Designing an antibody Fv against a putative quinol monooxygenase

The target was a putative quinol monooxygenase from Alphaproteobacteria: MPGTGGAWGRIRKHLTGRAMSDGEAKKIGLVAILTARAGSAAALKDALAAIIPGVRTEPGCLRYDMNVDVEDEHRVVMLEEWSSEAALEAHAQAPAFRSLAARFNELLEVVPVLMRLRLVTMP

The starting Fv, with its heavy (H:) and light (L:) chains each numbered sequentially, was: VH: QVQLKQSGPGLVAPSQSLSITCTVSGFGLFEVGVSWVRQPPGKGLEWLGVIRNNGNIYYNSALKSRLTISKDNSKSQVFLKMNSLQSEDTARYYCASRTIYDPAKVYWGQGTSVTVSA VL: DVLMTQSPLSLPVSLGDQASISCRSSQSLVDFEGDNLLEWYLQKPGQSPKLLIYKASNRASGVPNRFSGSGSGTDFTLKISRVEAEDLGVYYCFQTKSHIETFGGGTKLEIK

Here is the predicted structure of the unmutated complex.
């Protein structure tokens, strides 16, 4: 049998009607828009690709996807989802990410655009 | 480890301008919002304004005509300028910051004591 | 602008007492997700303010569990279950619902 704490735990909380605010952390979305300098699009994508497998194993990483604007190969868009604010904060402090961020002045035409998102729950 | 270090003059003549710099380390300015807060001697905290990570700026409504907040992302510096100072502007001026990642932490500069006198 | 009103202005206590501080806002602080965008800060003598509570009821990092925040909409309360000497200072509520953010007037927690 698969692990006992996953899907069954969530089903039980739903059936009991407990509010999400009883200590349960809200999921966090993040969009990061990274615009490479002329000639640096491949280097930026390679640097992101190098960390993505490791980031996807970090506790609380639900989504960590690199996308490229179909109209502009220099515009890379990260679509991220984290299980909690604590998970996102731990990621933001992680050595691999901070080492990449230290190269942003070299790789990027402008500073990154970061948008922190909240999921709008639909019935 | 976010640190905020403030610099700027401590004594200002009436009708002159105040300029204070807040230097942020640990994160880039694209990751943080930076607020300015002042406290006159023996009085409460007064919010002055904020520059968000995305560059949006909002000001205290009563002081807006005299305030300018700006930043230099490459130097990790945020600037407060206040014009036409009077004795009522004597206060300790703070910068404060929060990352977009974690609402549970707010970091404060050491404060800059500003006295407006002739 | 959102007006923030605190009471009492001064709260004398003995060490070990429970303390309770009230904050009212002139407008609802509830955001689109139902979170109350209300914070509590403590400023000890000679120090910068420190965040205690965010979103009305969540303790900031490193804040002892004797601090609790409650309330919703326009009425909020900070409680300290057993006051310790390190808790003395001035407490401020602060709203972030508006882009123009505002502090309450402060409540001084002091020894009787």
């Amino acid at each position: 049998m698969p692990g006992t704490g996953g899907a069954w735990g969530r089903i039980r909380k739903h059936l009991t009607g407990r509010a999400m605010s009883d200590g349960e952390a809200k999921k966090i979305g993040l969009v990061a828009i990274l615009t490479a300098r002329a000639g640096s699009a491949a280097a930026l994508k390679d640097a992101l690709a190098a960390i993505i497998p490791g980031v996807r194993t970090e506790p609380g990483c639900l989504r960590y996807d690199m996308n490229v604007d179909v109209e502009d190969e220099h515009r890379v868009v990260m679509l991220e989802e984290w299980s909690s604010e604590a998970a996102l904060e731990a990621h933001a402090q992680a050595p691999a990410f901070r080492s990449l961020a230290a190269r942003f002045n070299e790789l990027l035409e402008v500073v990154p655009v970061l948008m922190r998102l909240r999921l709008v729950t639909m019935p | 480890q976010v640190q905020l270090k403030q610099s700027g003059p401590g004594l200002v003549a009436p009708s002159q301008s105040l300029s204070i710099t807040c230097t942020v380390s640990g994160f880039g300015l694209f990751e943080v919002g930076v607020s300015w807060v002042r406290q006159p001697p023996g009085k409460g905290l007064e919010w002055l304004g904020v520059i968000r990570n995305n560059g949006n700026i909002y000001y205290n409504s009563a002081l807006k005509s005299r305030l300018t907040i700006s930043k230099d992302n490459s130097k990790s510096q945020v600037f407060l300028k206040m014009n036409s100072l009077q004795s009522e502007d004597t206060a300790r001026y703070y910068c404060a910051s929060r990352t977009i990642y974690d609402p549970a932490k707010v970091y404060w500069g050491q404060g800059t004591s500003v006295t407006v006198s002739a | 602008d959102v007006l923030m009103t605190q009471s009492p202005l001064s709260l004398p206590v003995s060490l070990g007492d429970q303390a309770s501080i009230s904050c009212r806002s002139s407008q609802s602080l509830v955001d689109f997700e139902g979170d109350n965008l209300l914070e509590w800060y403590l400023q000890k003598p000679g120090q910068s303010p420190k965040l205690l509570i965010y979103k009305a009821s969540n303790r900031a990092s490193g804040v002892p569990n004797r601090f609790s925040g409650s309330g919703s909409g326009t009425d909020f309360t900070l409680k300290i279950s057993r006051v310790e000497a390190e808790d003395l200072g001035v407490y401020y509520c602060f709203q972030t619902k508006s882009h123009i953010e505002t502090f309450g007037g402060g409540t001084k927690l002091e020894i009787k």

None of these binders was made or assayed, and every structure and binding effect is a prediction.

The first design carried H:D102T in CDR-H3. H:Asp102 had rested against target Glu89, with its negative charge close to both that residue and target Glu85. Relative to the starting design, predicted binding improved, and the mutation was kept. The threonine still touched Glu89, while the binder shifted and H:Lys105 gained a salt bridge to the same glutamate. Removing a carboxylate from beside two others probably relieved electrostatic repulsion.

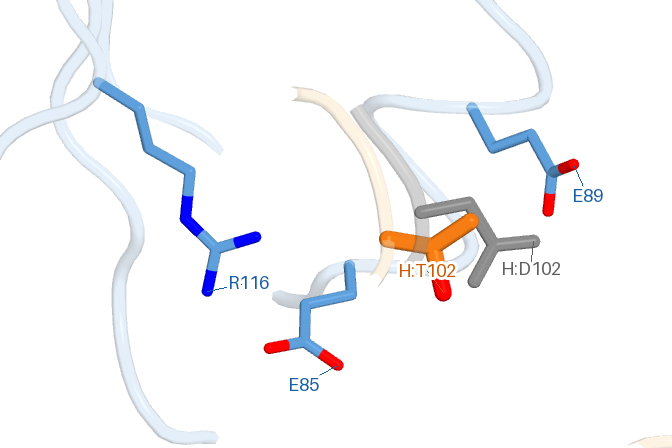
H:D102T is shown with target Glu85, Glu89 and Arg116, with the old side chain in gray, the new one in orange and target residues in blue. Here and below, any dashes link polar atoms that lie close in one sampled model; some don't hold up in repeat predictions, and the text doesn't count them.

The second design replaced that bridging lysine through H:K105I. The substitution was predicted to be about neutral for affinity and was not retained. Isoleucine only grazed target Glu89, the pose moved, and H:Pro103 lost its contact with target Glu85. The salt bridge apparently contributed little overall, as often happens when the attraction between two charges is offset by the cost of taking them from water.

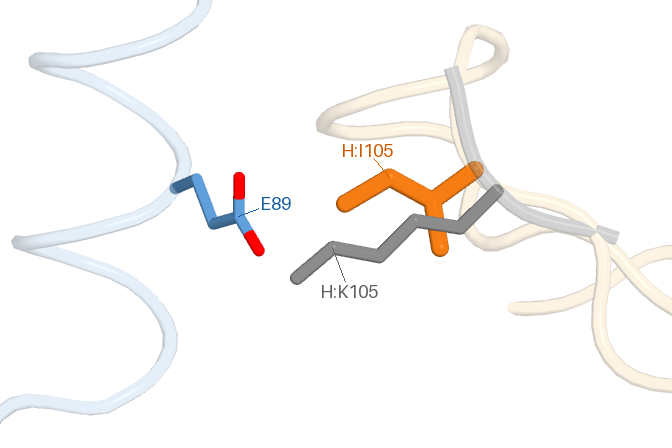
H:K105I is shown beside target Glu89.

In CDR-H1, H:G28R put a long, positive side chain on a glycine that had only brushed target Arg98. The calculations predicted weaker binding than for the best design so far, so glycine stayed. The new arginine lay against target Ala101 and hydrogen-bonded to its backbone, but it also brought its charge close to Arg98. Repulsion between the two arginines likely outweighed the added contacts.

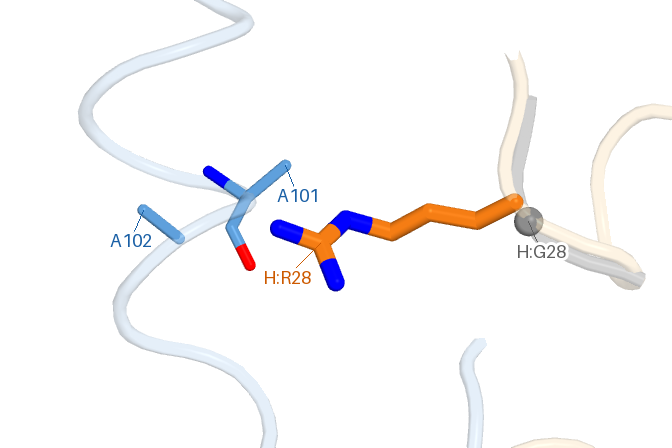
H:G28R is shown with target Ala101 and Ala102.

H:I100G removed a CDR-H3 side chain. H:Ile100 had packed against target Leu114 and made a backbone hydrogen bond to target Arg116. Predicted binding went down sharply, and the mutation was discarded. The variant could not be placed reliably on the target, so its contacts were unknown. Glycine may have both removed useful hydrophobic packing and left the loop too flexible to hold its shape.

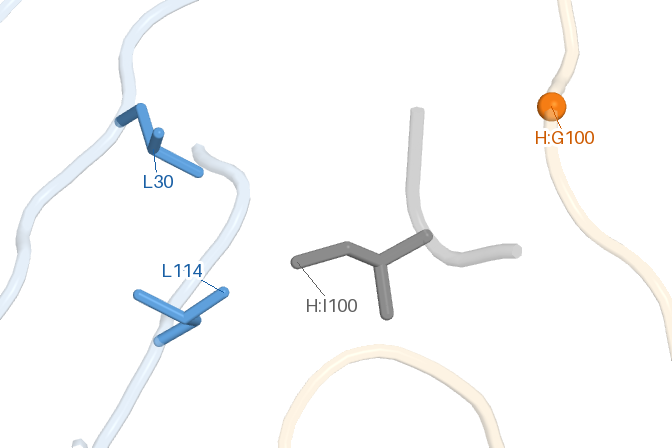
H:I100G is overlaid on the earlier design's pose, with target Leu30 and Leu114.

The next design combined H:Y101A with the reversion H:T102D. H:Tyr101 had lain against target Leu88 and Ala92, with a backbone hydrogen bond to target Arg116, and H:Thr102 had touched target Glu89. After these mutations, the binder was expected to show a large loss in affinity against the best design so far, and neither was kept. No trustworthy binding arrangement emerged. Losing the aromatic ring and restoring a negative charge near the target's glutamates could both have hurt, but this design could not separate their effects.

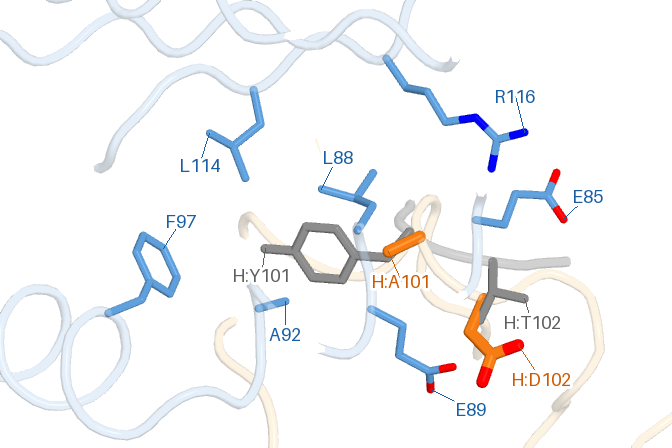
H:Y101A and H:T102D are overlaid on the earlier design's pose, with target Glu85, Leu88, Glu89, Ala92, Phe97, Leu114 and Arg116.

H:P103S changed the neighbouring proline, which had rested on target Glu85. The mutant was predicted to bind more tightly and became the best design so far, now carrying both H:D102T and H:P103S. In an adjusted pose, the serine hydrogen-bonded to Glu85 through both backbone and side chain, and H:Thr102 gained a hydrogen bond to it as well. Proline has no backbone NH, whereas serine offers an NH and a hydroxyl, so the gain plausibly came from supplying donors to the carboxylate.

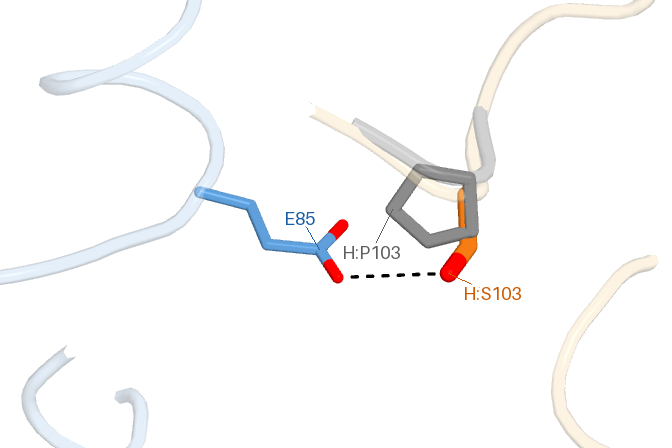
H:P103S is shown with target Glu85, with the old binder laid onto the new pose.

H:Y101S changed the tyrosine alone, which by then touched target Leu88, Glu89, Ala92 and Leu114. Relative to the best design so far, computed binding deteriorated greatly, and tyrosine was retained. Serine still touched Leu88 and Glu89 and hydrogen-bonded to the latter, but it no longer reached Ala92 or Leu114. As the binder moved, H:Phe27 lost its packing with target Arg98, H:Lys105 lost its packing with Glu89, and L:Lys55 approached the like charge of target Arg118. A new hydrogen bond apparently could not replace a ring that spanned the target's helix and strand.

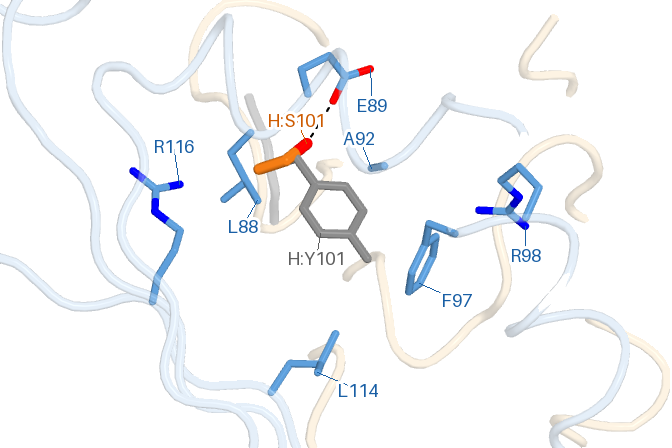
H:Y101S is shown with target Leu88, Glu89, Ala92, Phe97, Arg98, Leu114 and Arg116.

In CDR-L1, L:N36S replaced an asparagine that had no lasting contact with the target. The substitution was roughly neutral for modelled affinity and was left out. The pose changed, but serine made no persistent contact either, which suggested that neither small polar residue contributed much from this position.

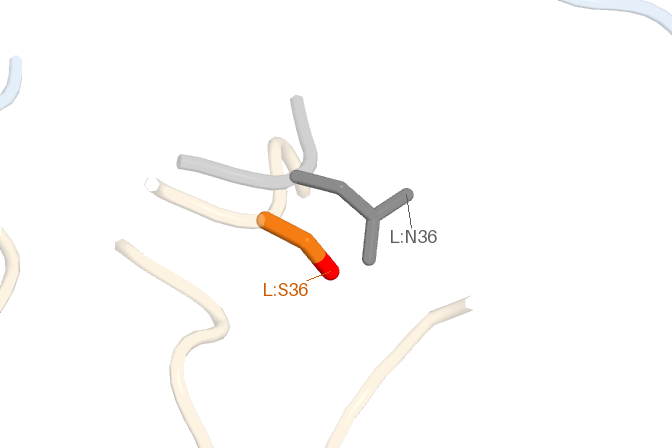
L:N36S is shown with no target residue near enough to draw.

H:F30A shortened a CDR-H1 phenylalanine that had sat against target Phe104, Val111, Pro112 and Leu114. The mutation was predicted to weaken binding and was dropped. In the shifted complex, alanine kept Val111 and Pro112 but lost Phe104 and Leu114. A methyl group was probably too small to cover this hydrophobic patch.

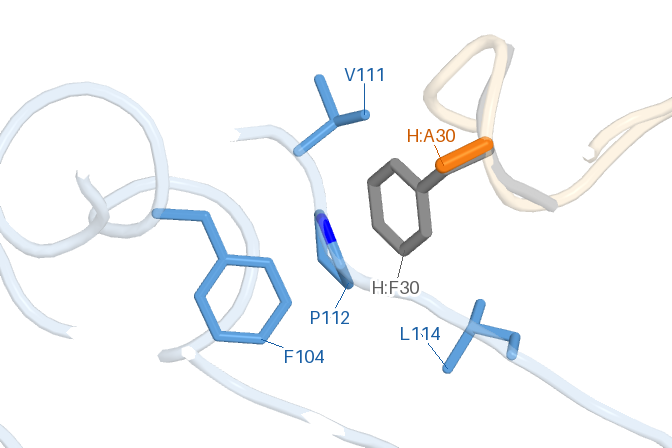
H:F30A is shown with target Phe104, Val111, Pro112 and Leu114.

Another CDR-H1 design paired H:G26M with H:G28F. H:Gly26 had made a backbone hydrogen bond to target Arg98, while H:Gly28 had no stable contact at this stage. Predicted binding went up, and both mutations joined the best design so far. Methionine preserved the backbone bond, and the new phenylalanine packed against target Arg98 and Ala101, although H:Phe27 lost its packing with Arg98 as the pose adjusted. Unlike the arginine tried earlier at H:28, an aromatic ring could lie beside Arg98 without charge repulsion. That was a plausible source of the gain, but neither mutation was examined alone.

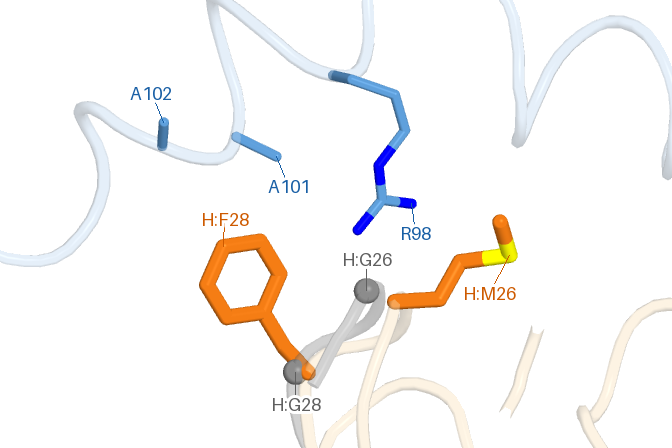
H:G28F and H:G26M are shown with target Arg98, Ala101 and Ala102.

H:T102S removed a methyl group from the threonine that had hydrogen-bonded to target Glu85 and packed against both it and target Glu89. After this mutation, expected affinity was about level with the best design so far, and threonine stayed. Serine made only glancing contact with the two glutamates and target Arg116, and H:Tyr101 lost its backbone bond to Arg116. That these losses cost so little suggested that the main benefit at H:102 had been removing the aspartate's charge.

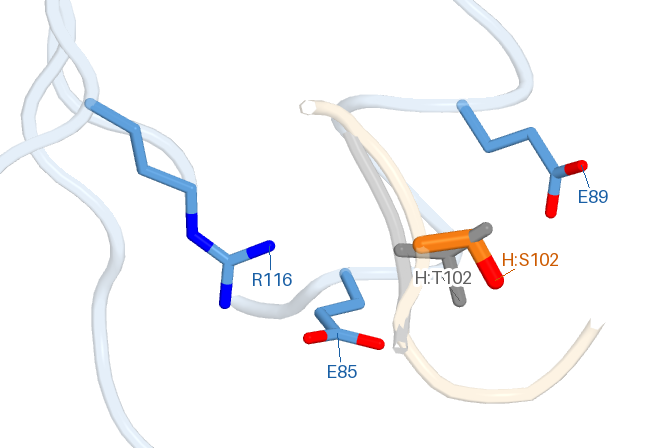
H:T102S is shown with target Glu85, Glu89 and Arg116.

H:F27W enlarged a CDR-H1 ring that by then only skimmed target Gln93 and Arg98. The mutant was predicted to bind much as the best design so far did and was not adopted. Tryptophan packed against target Ala92, Gln93 and Arg98. The contacts did not explain why this fuller packing brought no gain.

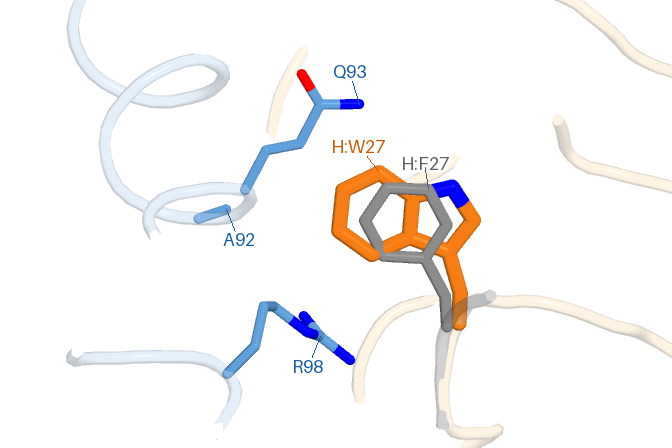
H:F27W is shown with target Ala92, Gln93 and Arg98.

L:E33D shortened a CDR-L1 glutamate that had lain against target Arg118 and formed a salt bridge with it. Relative to the best design so far, predicted binding was essentially unchanged, so glutamate remained. Aspartate preserved both interactions and added a backbone hydrogen bond to target Lys26. Either acid seemed able to serve this positively charged part of the target.

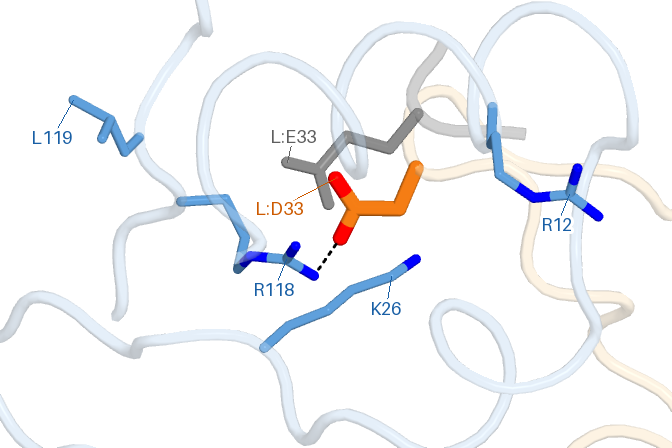
L:E33D is shown with target Arg12, Lys26, Arg118 and Leu119.

H:Y101I put a branched aliphatic side chain in place of the CDR-H3 tyrosine, which had contacted target Leu88, Glu89, Ala92 and Leu114 and bonded through its backbone to target Arg116. The substitution greatly reduced predicted affinity and was rejected. Isoleucine kept Leu88, Glu89 and the backbone bond but, like serine, missed Ala92 and Leu114. H:Thr102 also lost its packing with Glu89, and H:Ser103 lost its hydrogen bonds to target Glu85. Hydrophobicity alone appeared insufficient, and the tyrosine's reach and shape may also have helped seat the neighbouring residues.

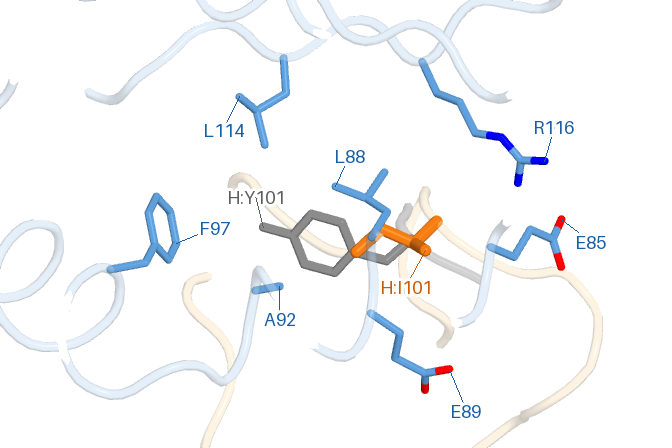
H:Y101I is shown with target Glu85, Leu88, Glu89, Ala92, Phe97, Leu114 and Arg116.

H:F30V was combined with L:G34S. H:Phe30 had covered target Phe104, Val111, Pro112 and Leu114, whereas L:Gly34 in CDR-L1 had no regular partner on the target. The pair was computed to weaken binding, and neither mutation was carried forward. Valine retained Val111, Pro112 and Leu114 but lost Phe104, and the serine found no lasting contact. Alanine at H:30 had also lost Phe104, making the smaller side chain the likelier cause, although an effect of L:G34S could not be excluded.

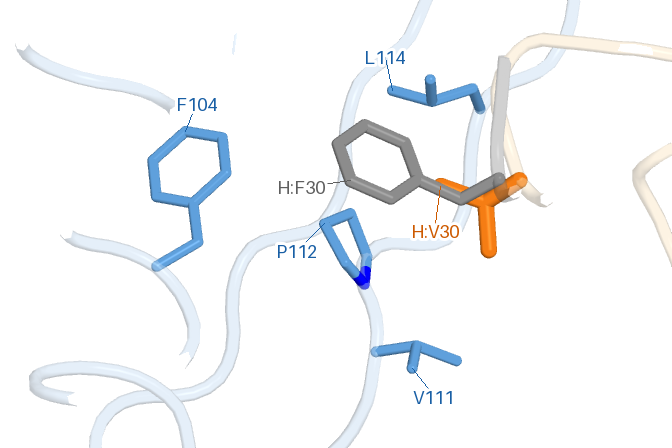
H:F30V is shown with target Phe104, Val111, Pro112 and Leu114.

The best design overall carried H:G26M, H:G28F, H:D102T and H:P103S. It was predicted to bind far better than the starting Fv, and its interface was modelled with confidence. Its sequence was: VH: QVQLKQSGPGLVAPSQSLSITCTVSMFFLFEVGVSWVRQPPGKGLEWLGVIRNNGNIYYNSALKSRLTISKDNSKSQVFLKMNSLQSEDTARYYCASRTIYTSAKVYWGQGTSVTVSA VL: DVLMTQSPLSLPVSLGDQASISCRSSQSLVDFEGDNLLEWYLQKPGQSPKLLIYKASNRASGVPNRFSGSGSGTDFTLKISRVEAEDLGVYYCFQTKSHIETFGGGTKLEIK

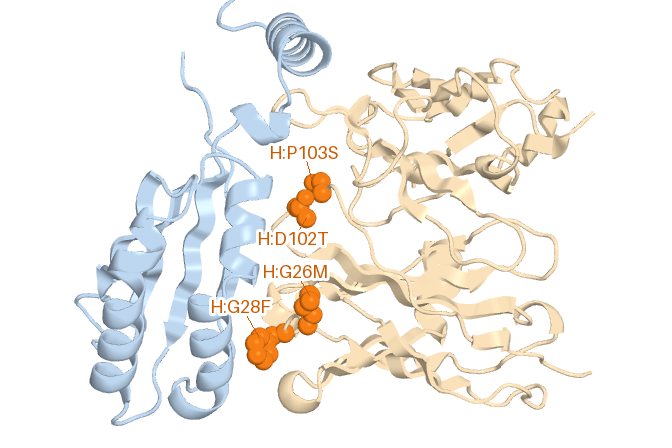
The whole final complex is shown with the target in pale blue, the binder in pale orange and the side chains that differ from the start as orange spheres.

Taken together, the predictions favored an interface carried by large hydrophobic residues of the heavy chain: phenylalanine at H:30 reaching target Phe104 across the nonpolar patch, isoleucine at H:100 against target Leu114, and tyrosine at H:101 spanning target Leu88, Ala92 and Leu114. Beside target Glu85 and Glu89, they favored small, uncharged polar residues, with threonine or serine at H:102 and a hydrogen-bonding serine at H:103. Near target Arg98 and Ala101, they favored phenylalanine at H:28 together with methionine at H:26. Either acid at L:33 suited target Arg118, and the changes tried at H:27, H:105 and L:36 made little difference. The predictions argued against shrinking H:30, H:100 or H:101, and against placing like charges together, whether an acid at H:102 or an arginine at H:28.